Student: The target is an RNA polymerase sigma factor from Gammaproteobacteria: MTTKIGFQQELPEEVVEQAKRGDMKAFEQIYRTYANACYSVALRICDQTTMAQDVMQESFVKVMRRIESFRGDGRFASWLKQIVIHETINRIRSNNRIHLVGEDELLKSESKDLFNQSWLDVCRDLDSFLSRLSTTARAVLLLHEVEGYSHREIANLFGKSESFSKITLFRAYAALKQLAEKQQERQNALK
The starting minibinder is: DDDDEERSRDIAISLNLLTDMLQNKTKRLKAADDDDEEEEKPERELLIDVVLEFLKIFFNSGYDADGKEAREAFMKLLSAIFALAAVDDDDD

Predicted starting complex, target first:
Amino acid sequence: MTTKIGFQQELPEEVVEQAKRGDMKAFEQIYRTYANACYSVALRICDQTTMAQDVMQESFVKVMRRIESFRGDGRFASWLKQIVIHETINRIRSNNRIHLVGEDELLKSESKDLFNQSWLDVCRDLDSFLSRLSTTARAVLLLHEVEGYSHREIANLFGKSESFSKITLFRAYAALKQLAEKQQERQNALK
Amino acid sequence: DDDDEERSRDIAISLNLLTDMLQNKTKRLKAADDDDEEEEKPERELLIDVVLEFLKIFFNSGYDADGKEAREAFMKLLSAIFALAAVDDDDD
Repeated sequence: MTTKIGFQQELPEEVVEQAKRGDMKAFEQIYRTYANACYSVALRICDQTTMAQDVMQESFVKVMRRIESFRGDGRFASWLKQIVIHETINRIRSNNRIHLVGEDELLKSESKDLFNQSWLDVCRDLDSFLSRLSTTARAVLLLHEVEGYSHREIANLFGKSESFSKITLFRAYAALKQLAEKQQERQNALK
Repeated sequence: DDDDEERSRDIAISLNLLTDMLQNKTKRLKAADDDDEEEEKPERELLIDVVLEFLKIFFNSGYDADGKEAREAFMKLLSAIFALAAVDDDDD
């Protein structure tokens, strides 16, 4: 049996059933099994440590309140992951109500210009490029290309149209390409 | 030493994420009907363009993929790029 981590881990069916009956030890086992995975997926999408911690905490509160509604016709880990992703998007939408008009930015202009992690060094990881995207663009890109959500599903999560999802994805790719081209031009100029 | 291994691991994490994106796009394109293909094919080109620009940054910076994890991730990434680029209407 291969070692499984994150949301690939399986809980015995009896643990989930015990948690549905209010067994707090069973709920603790669910938490210990998945808390790090919940935090990690939220952090990947929102790129904010405090928000990811809040999402993880709120998601487990929702699990406790909703676990009786889990019918067992799919993987529990998948059901939990959907709760985490939905909560993450809800938090992103809440922030966006503050920024809807004044900052139509696909790029974070302040601390995330081209100086993140030393602007003279090789950009070593994709996360540094992704962190320069707006939170919305980052979320749409990762939901579609990594998590496999359709444009319709993303539109539903954001309360927007399918066109919003498609346009946001297109702009995210254009921004990433532009950032990479600028980084390449800076590296060549230093030679 | 420990810094070289950590750097190789960080590089591998980034390359593996790009590989996941490419592999997911390949799966979606292979499973697509005619309407889904019209949507997924332009997105394929955008993704490949971004991946290629990212690779230019790696190689032009004097980036050395000699670390074991980074080299393995790079070979998987190349395989994923070719697999995605080769998907055609006639294949699926």

Tutor: All structures and binding effects here are computed, not measured, and may be mistaken.

Student: What is expected from the binder edits Arg28Ile and Glu53His?

Tutor: Binding is likely much impaired. Arg28, in the first helix, hydrogen-bonds to the backbone of target Gly148, which isoleucine's side chain cannot do. Glu53, in the second helix, lies near the like-charged target Glu181. The mutant has no reliable placement, so neither edit can be singled out.

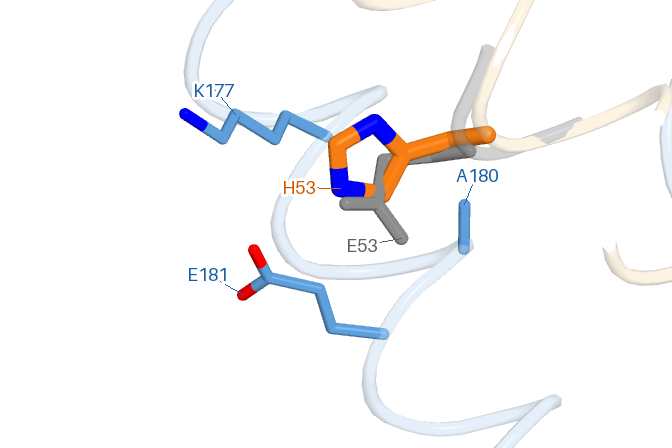
Glu53His near target Lys177, Ala180 and Glu181, with the old side chain gray, the new orange and target residues blue. Only one of the repeated predictions is pictured each time, with dashes for its possible hydrogen bonds; the text counts only contacts that most of the models share.

Student: Do Asp10Lys and Ser61Gln make a better binder?

Tutor: Yes, a better predicted binder. Position 10 only grazes target Asp125 either way, though lysine may suit that acidic neighbor. Ser61 hardly reaches the target, whereas the longer glutamine rests against target Arg124. Either edit could help, and both enter the working design.

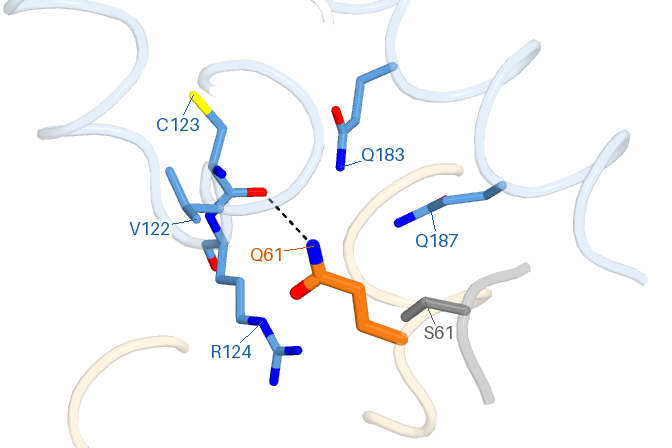
Ser61Gln beside target Cys123, Arg124 and Gln187.

Student: What is the outcome of Phe54Arg with Gln61Asp?

Tutor: A large predicted reduction, with no dependable bound structure. Phe54 nestles among target Leu126, Phe129, Leu176 and Ala180, a greasy patch where burying a charge is probably costly. The shorter Asp61 might also lose touch with target Arg124.

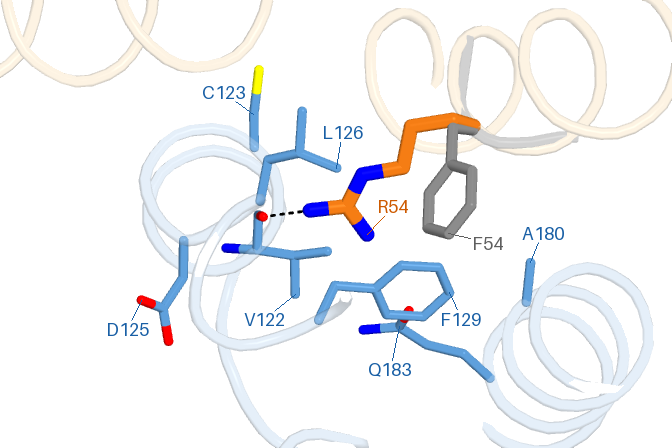
Phe54Arg among target Leu126, Phe129 and Ala180.

Student: Are Leu17Phe, Val50Ala and Glu53Met together an improvement?

Tutor: No, a big step backward in the predictions. Leu17 touches target Leu126, Val50 touches target Tyr173, and Glu53 lies against target Lys177. Phenylalanine might crowd its site, but the mutant's placement is too uncertain to tell.

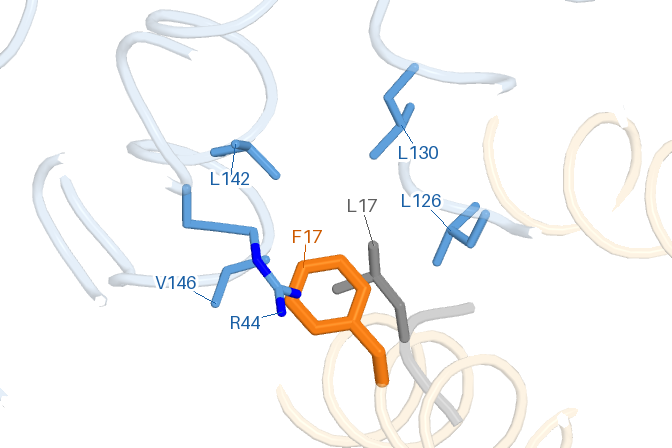
Leu17Phe near target Leu126, Leu130 and Val146.

Student: Imagine Ile11Leu, Val50Ala and Glu53Pro. How would affinity compare?

Tutor: Predicted affinity is roughly unchanged, so the working design stays. Position 11 makes no lasting contact, Ala50 still reaches target Tyr173, and Pro53 trades target Lys177 for Ala180. That shifts suspicion for the previous mutant toward Leu17Phe or Glu53Met.

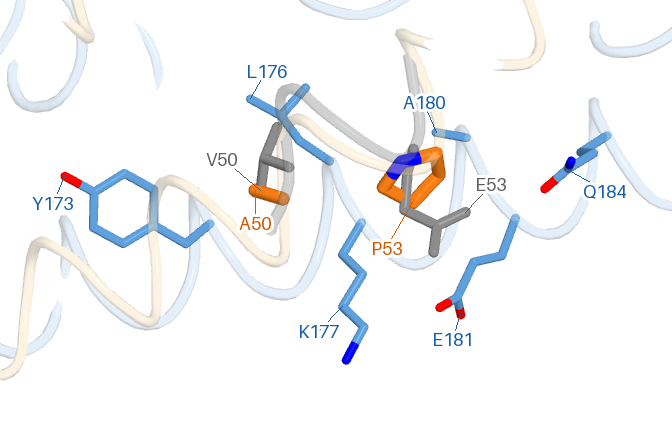
Glu53Pro and Val50Ala near target Tyr173, Lys177 and Ala180.

Student: Is binding impaired by Leu47Tyr and Asp49Tyr?

Tutor: Yes, severely, in the model. Leu47 leans on target Tyr173, while Asp49 skims target Lys177. A bulky ring may not fit at 47, but without a trustworthy complex that remains a guess.

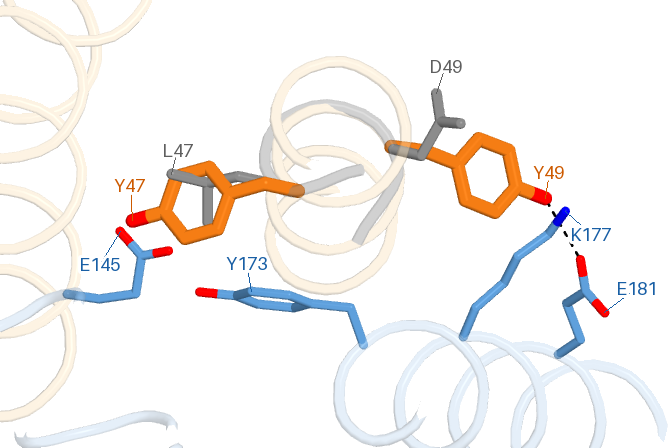
Asp49Tyr and Leu47Tyr near target Tyr173 and Lys177.

Student: How should Asp36Glu with Ile57Val compare with the working design?

Tutor: Binding is likely improved, and both are kept. Position 36 stays off the interface. Val57 retains isoleucine's contacts with target Phe129, Ala180 and Gln183, adding Gln184 and a hydrogen bond from its own backbone to Gln187. Binder Glu53 gains hydrogen bonds to target Gln184. Perhaps the smaller side chain lets the helix settle closer.

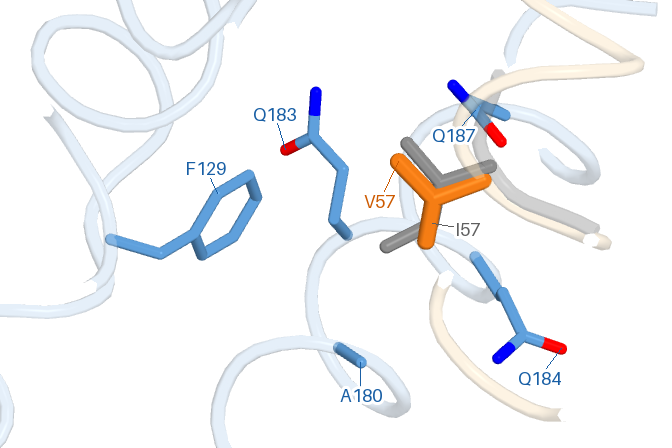
Ile57Val among target Phe129, Ala180, Gln183, Gln184 and Gln187.

Student: Do Leu55Ala, Gln61Met and Met75Ala give a better binder?

Tutor: Yes, by prediction, and all three join the working design. Met61 gives up glutamine's hydrogen bond to the backbone of target Cys123 but stays against Arg124, whose long carbon stem may suit a nonpolar partner. Positions 55 and 75 make no lasting target contact, and Val57 loses target Phe129. The contacts don't clearly explain the gain.

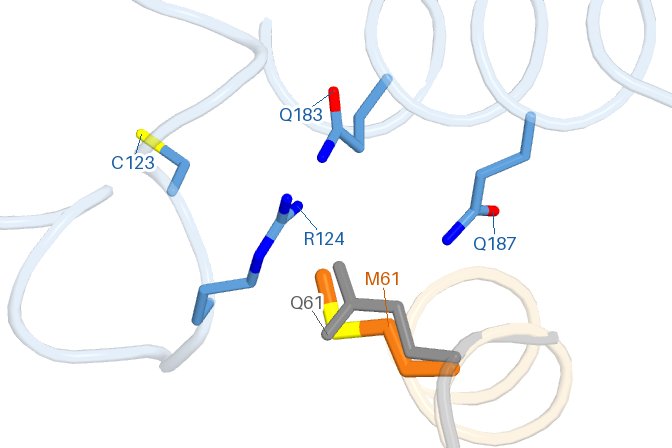
Gln61Met beside target Cys123 and Arg124.

Student: What comes of Leu18Glu, Leu47His and Glu53Ala?

Tutor: A steep drop in predicted binding, with no credible placement. Leu18 against target Leu126 and Leu47 against target Tyr173 both turn polar, and alanine cannot make Glu53's side-chain hydrogen bond to target Gln184. Any of these could matter.

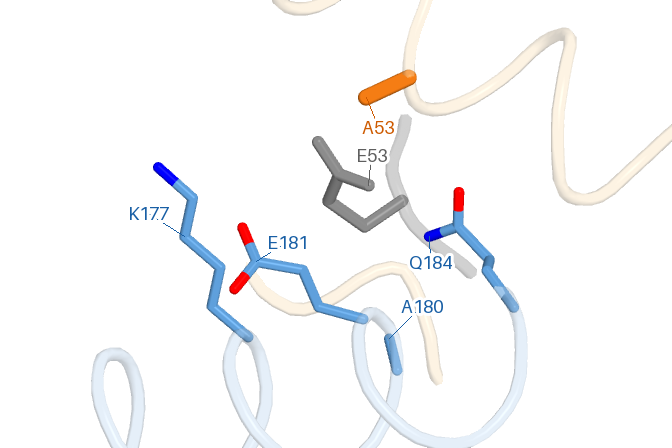
Glu53Ala, laid onto the earlier design's pose, near target Glu181 and Gln184.

Student: Is Val57Gln with Phe58Leu an improvement?

Tutor: No, it is modelled as a major setback. Gln57 keeps target Gln184 but loses Ala180, Gln183 and the bond to Gln187. Leu58 loses the phenylalanine's hold on target Asp125 and Leu126, and Glu53's hydrogen bonds go too. This stretch seems to need a close fit.

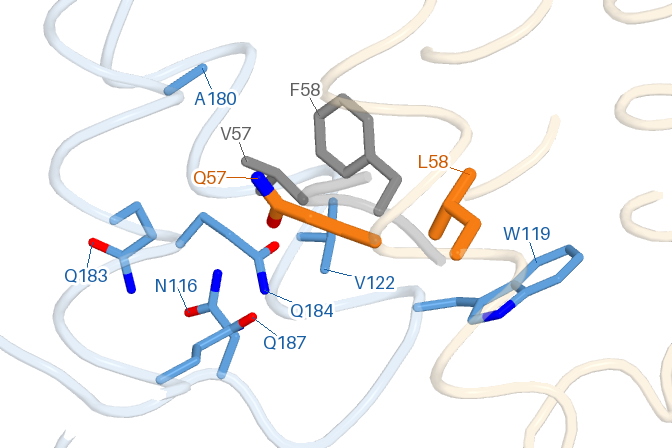
Val57Gln and Phe58Leu near target Trp119, Ala180, Gln183 and Gln184.

Student: Suppose we take Pro42Lys, Leu46Gly and Asp49Glu. What happens to affinity?

Tutor: Computed affinity is comparable, so none is kept. Gly46 loses most of leucine's packing on target Phe170 and Tyr173, and Lys42 just brushes Phe170. The longer Glu49 forms a salt bridge with target Lys177, while binder Glu39 loses one with target Lys166. Gains and losses may cancel.

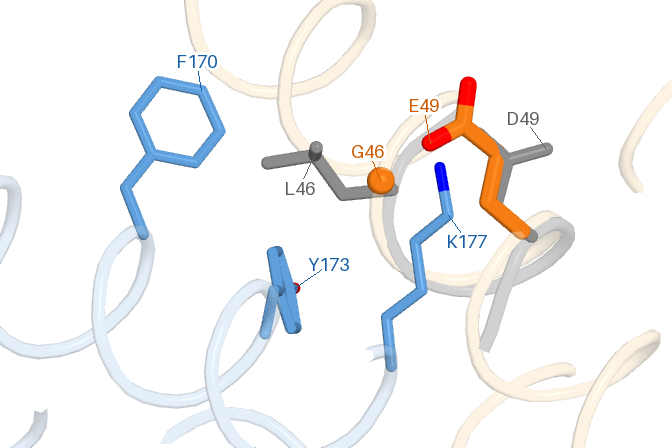
Leu46Gly and Asp49Glu near target Phe170, Tyr173 and Lys177.

Student: Do Leu46Gly and Gly62Ala impair binding?

Tutor: No, predicted binding is preserved, even without Glu49. Position 62 is off the interface, and Gly46 again only grazes target Tyr173. Binder Val50 picks up target Leu176 and binder Lys25 hydrogen-bonds to target His144, possibly compensating.

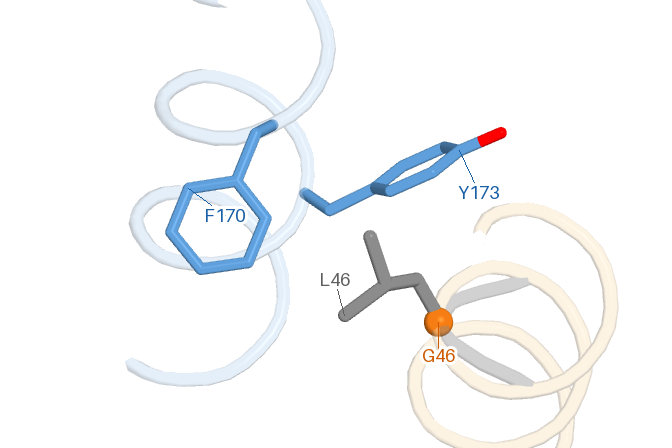
Leu46Gly facing target Phe170 and Tyr173.

Student: What is expected of Lys30Arg, Leu46Gly and Arg71Glu?

Tutor: They are likely comparable to the working design. Neither 30 nor 71 engages the target, and Gly46 brings the same contact changes. Leu46 appears dispensable despite its aromatic neighbors.

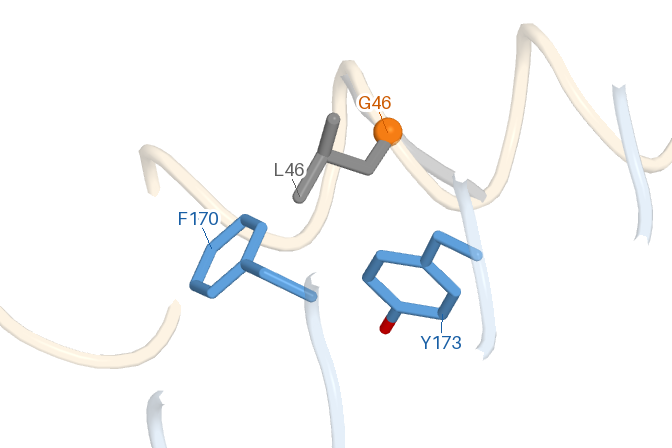
Leu46Gly beside target Phe170 and Tyr173.

Student: Is the mutant with just Pro42Lys and Asp49Glu a better binder?

Tutor: No, they're predicted to be on par. Lys42 stays clear of the target. Glu49 again pairs with target Lys177, and Glu39 again loses target Lys166, so restoring Leu46 reveals no hidden benefit.

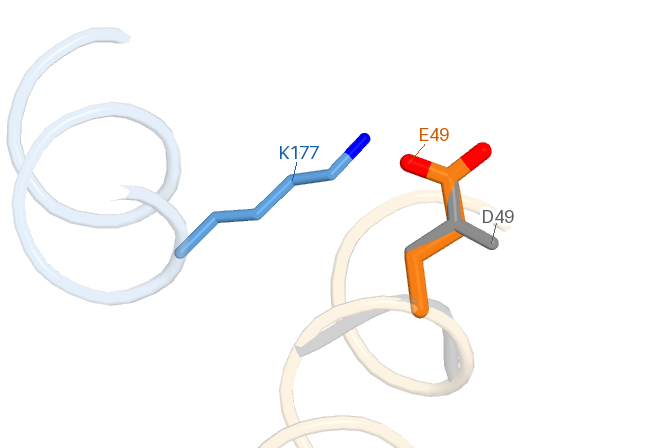
Asp49Glu beside target Lys177.

Student: What is the outcome of Lys41Leu with Pro42Lys?

Tutor: No meaningful predicted shift. Neither position holds onto the target, before or after. As in the other Pro42Lys mutants, Glu39 loses both its bridge to target Lys166 and its unfavorable closeness to target Glu162, perhaps an even trade.

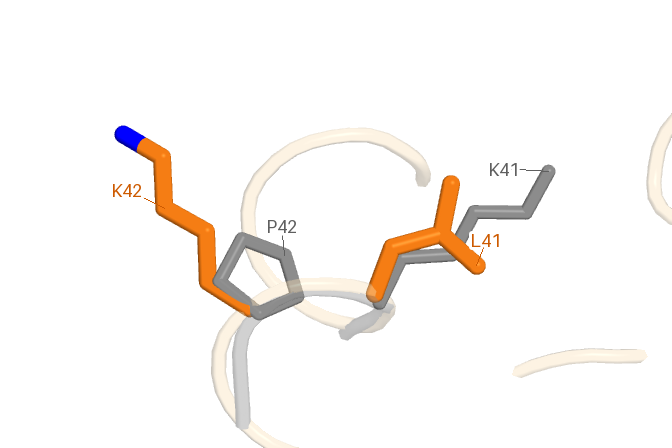
Pro42Lys and Lys41Leu, with no target residue near enough to draw.

Student: Do Lys10Tyr, Asp20Tyr and Asp49His improve on the working design?

Tutor: No, they come out level in the predictions. Tyr10 only skims target Arg124 and Asp125. Tyr20 and His49 turn glancing contacts into packing on target Val146 and Lys177, respectively, but extra contact at these edges seems to buy little.

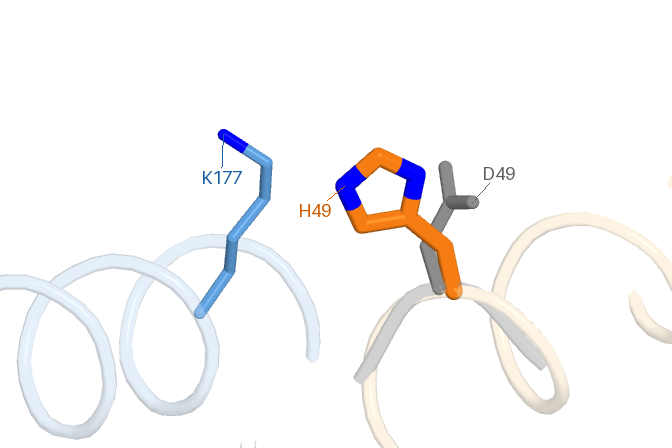
Asp49His against target Lys177.

Student: Picture Glu43Asp with Val50Ser. How would affinity compare?

Tutor: Predicted affinity is far lower. Asp43 keeps glutamate's hydrogen bonds to target His144 and His151, and Ser50 still touches target Tyr173. Farther along, binder Glu53 and Lys56 lose target Gln184. The shorter acid may pull the helix askew, or a hydroxyl may suit position 50 less than valine or alanine does; these edits aren't separated.

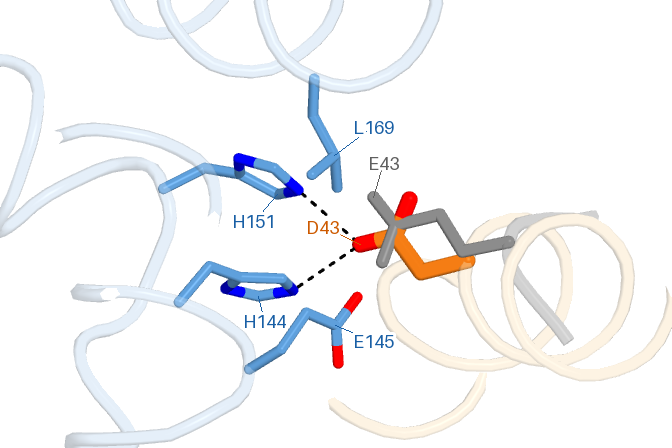
Glu43Asp among target His144, Glu145, His151 and Leu169.

Student: Is binding impaired by Leu18Val and Asp20Arg?

Tutor: Yes, the computed loss is large. The shorter Val18 still touches target Leu126. Arg20 packs against target Val146 but approaches target Arg44, so repulsion is plausible, particularly as neutral tyrosine was tolerated there. Glu53 and Lys56 again lose target Gln184, and either edit could be responsible.

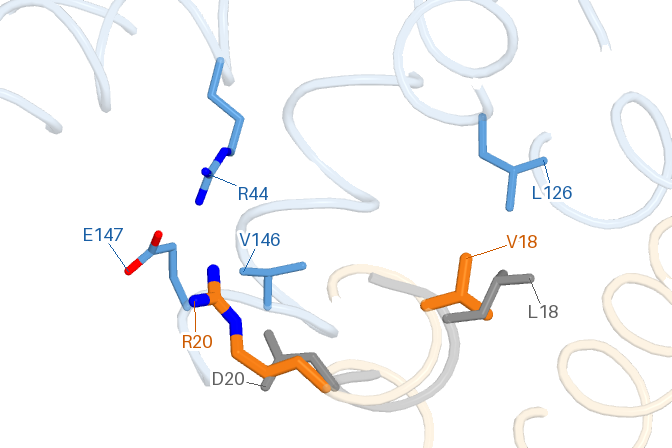
Asp20Arg and Leu18Val near target Arg44, Leu126 and Val146.

Student: Which design is best overall?

Tutor: The working design with Asp10Lys, Asp36Glu, Leu55Ala, Ile57Val, Ser61Met and Met75Ala. It is predicted to bind far better than the start, with a confidently modelled interface: DDDDEERSRKIAISLNLLTDMLQNKTKRLKAADDDEEEEEKPERELLIDVVLEFAKVFFNMGYDADGKEAREAFAKLLSAIFALAAVDDDDD

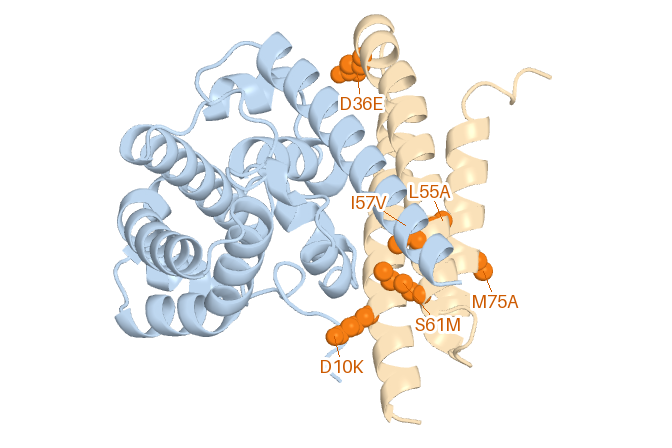
The final complex, with the target pale blue, the binder pale orange and side chains that differ from the start as orange spheres.

Student: What does this target want from a binder?

Tutor: The predictions favor a nonpolar core across the binder's first two helices: Leu17, Leu18, Phe54 and Phe58 around target Leu126, and Leu47 with a small nonpolar residue at 50 against target Tyr173. The best design adds compact Val57 by target Ala180 and long Met61 on target Arg124.

Polar contacts frame that core: binder Asn24, Lys25 and Arg28 around target Glu145, binder Glu43 at target His144 and His151, and binder Glu53 at target Gln184, although 53 tolerated proline before that bond appeared. Positions 10, 42, 46 and 49 look permissive.

Judging from mutants with combined edits, the predictions argue against charged, polar or bulkier residues in the core, shrinking Leu18, Glu43 or Phe58, and placing a positive charge near target Arg44.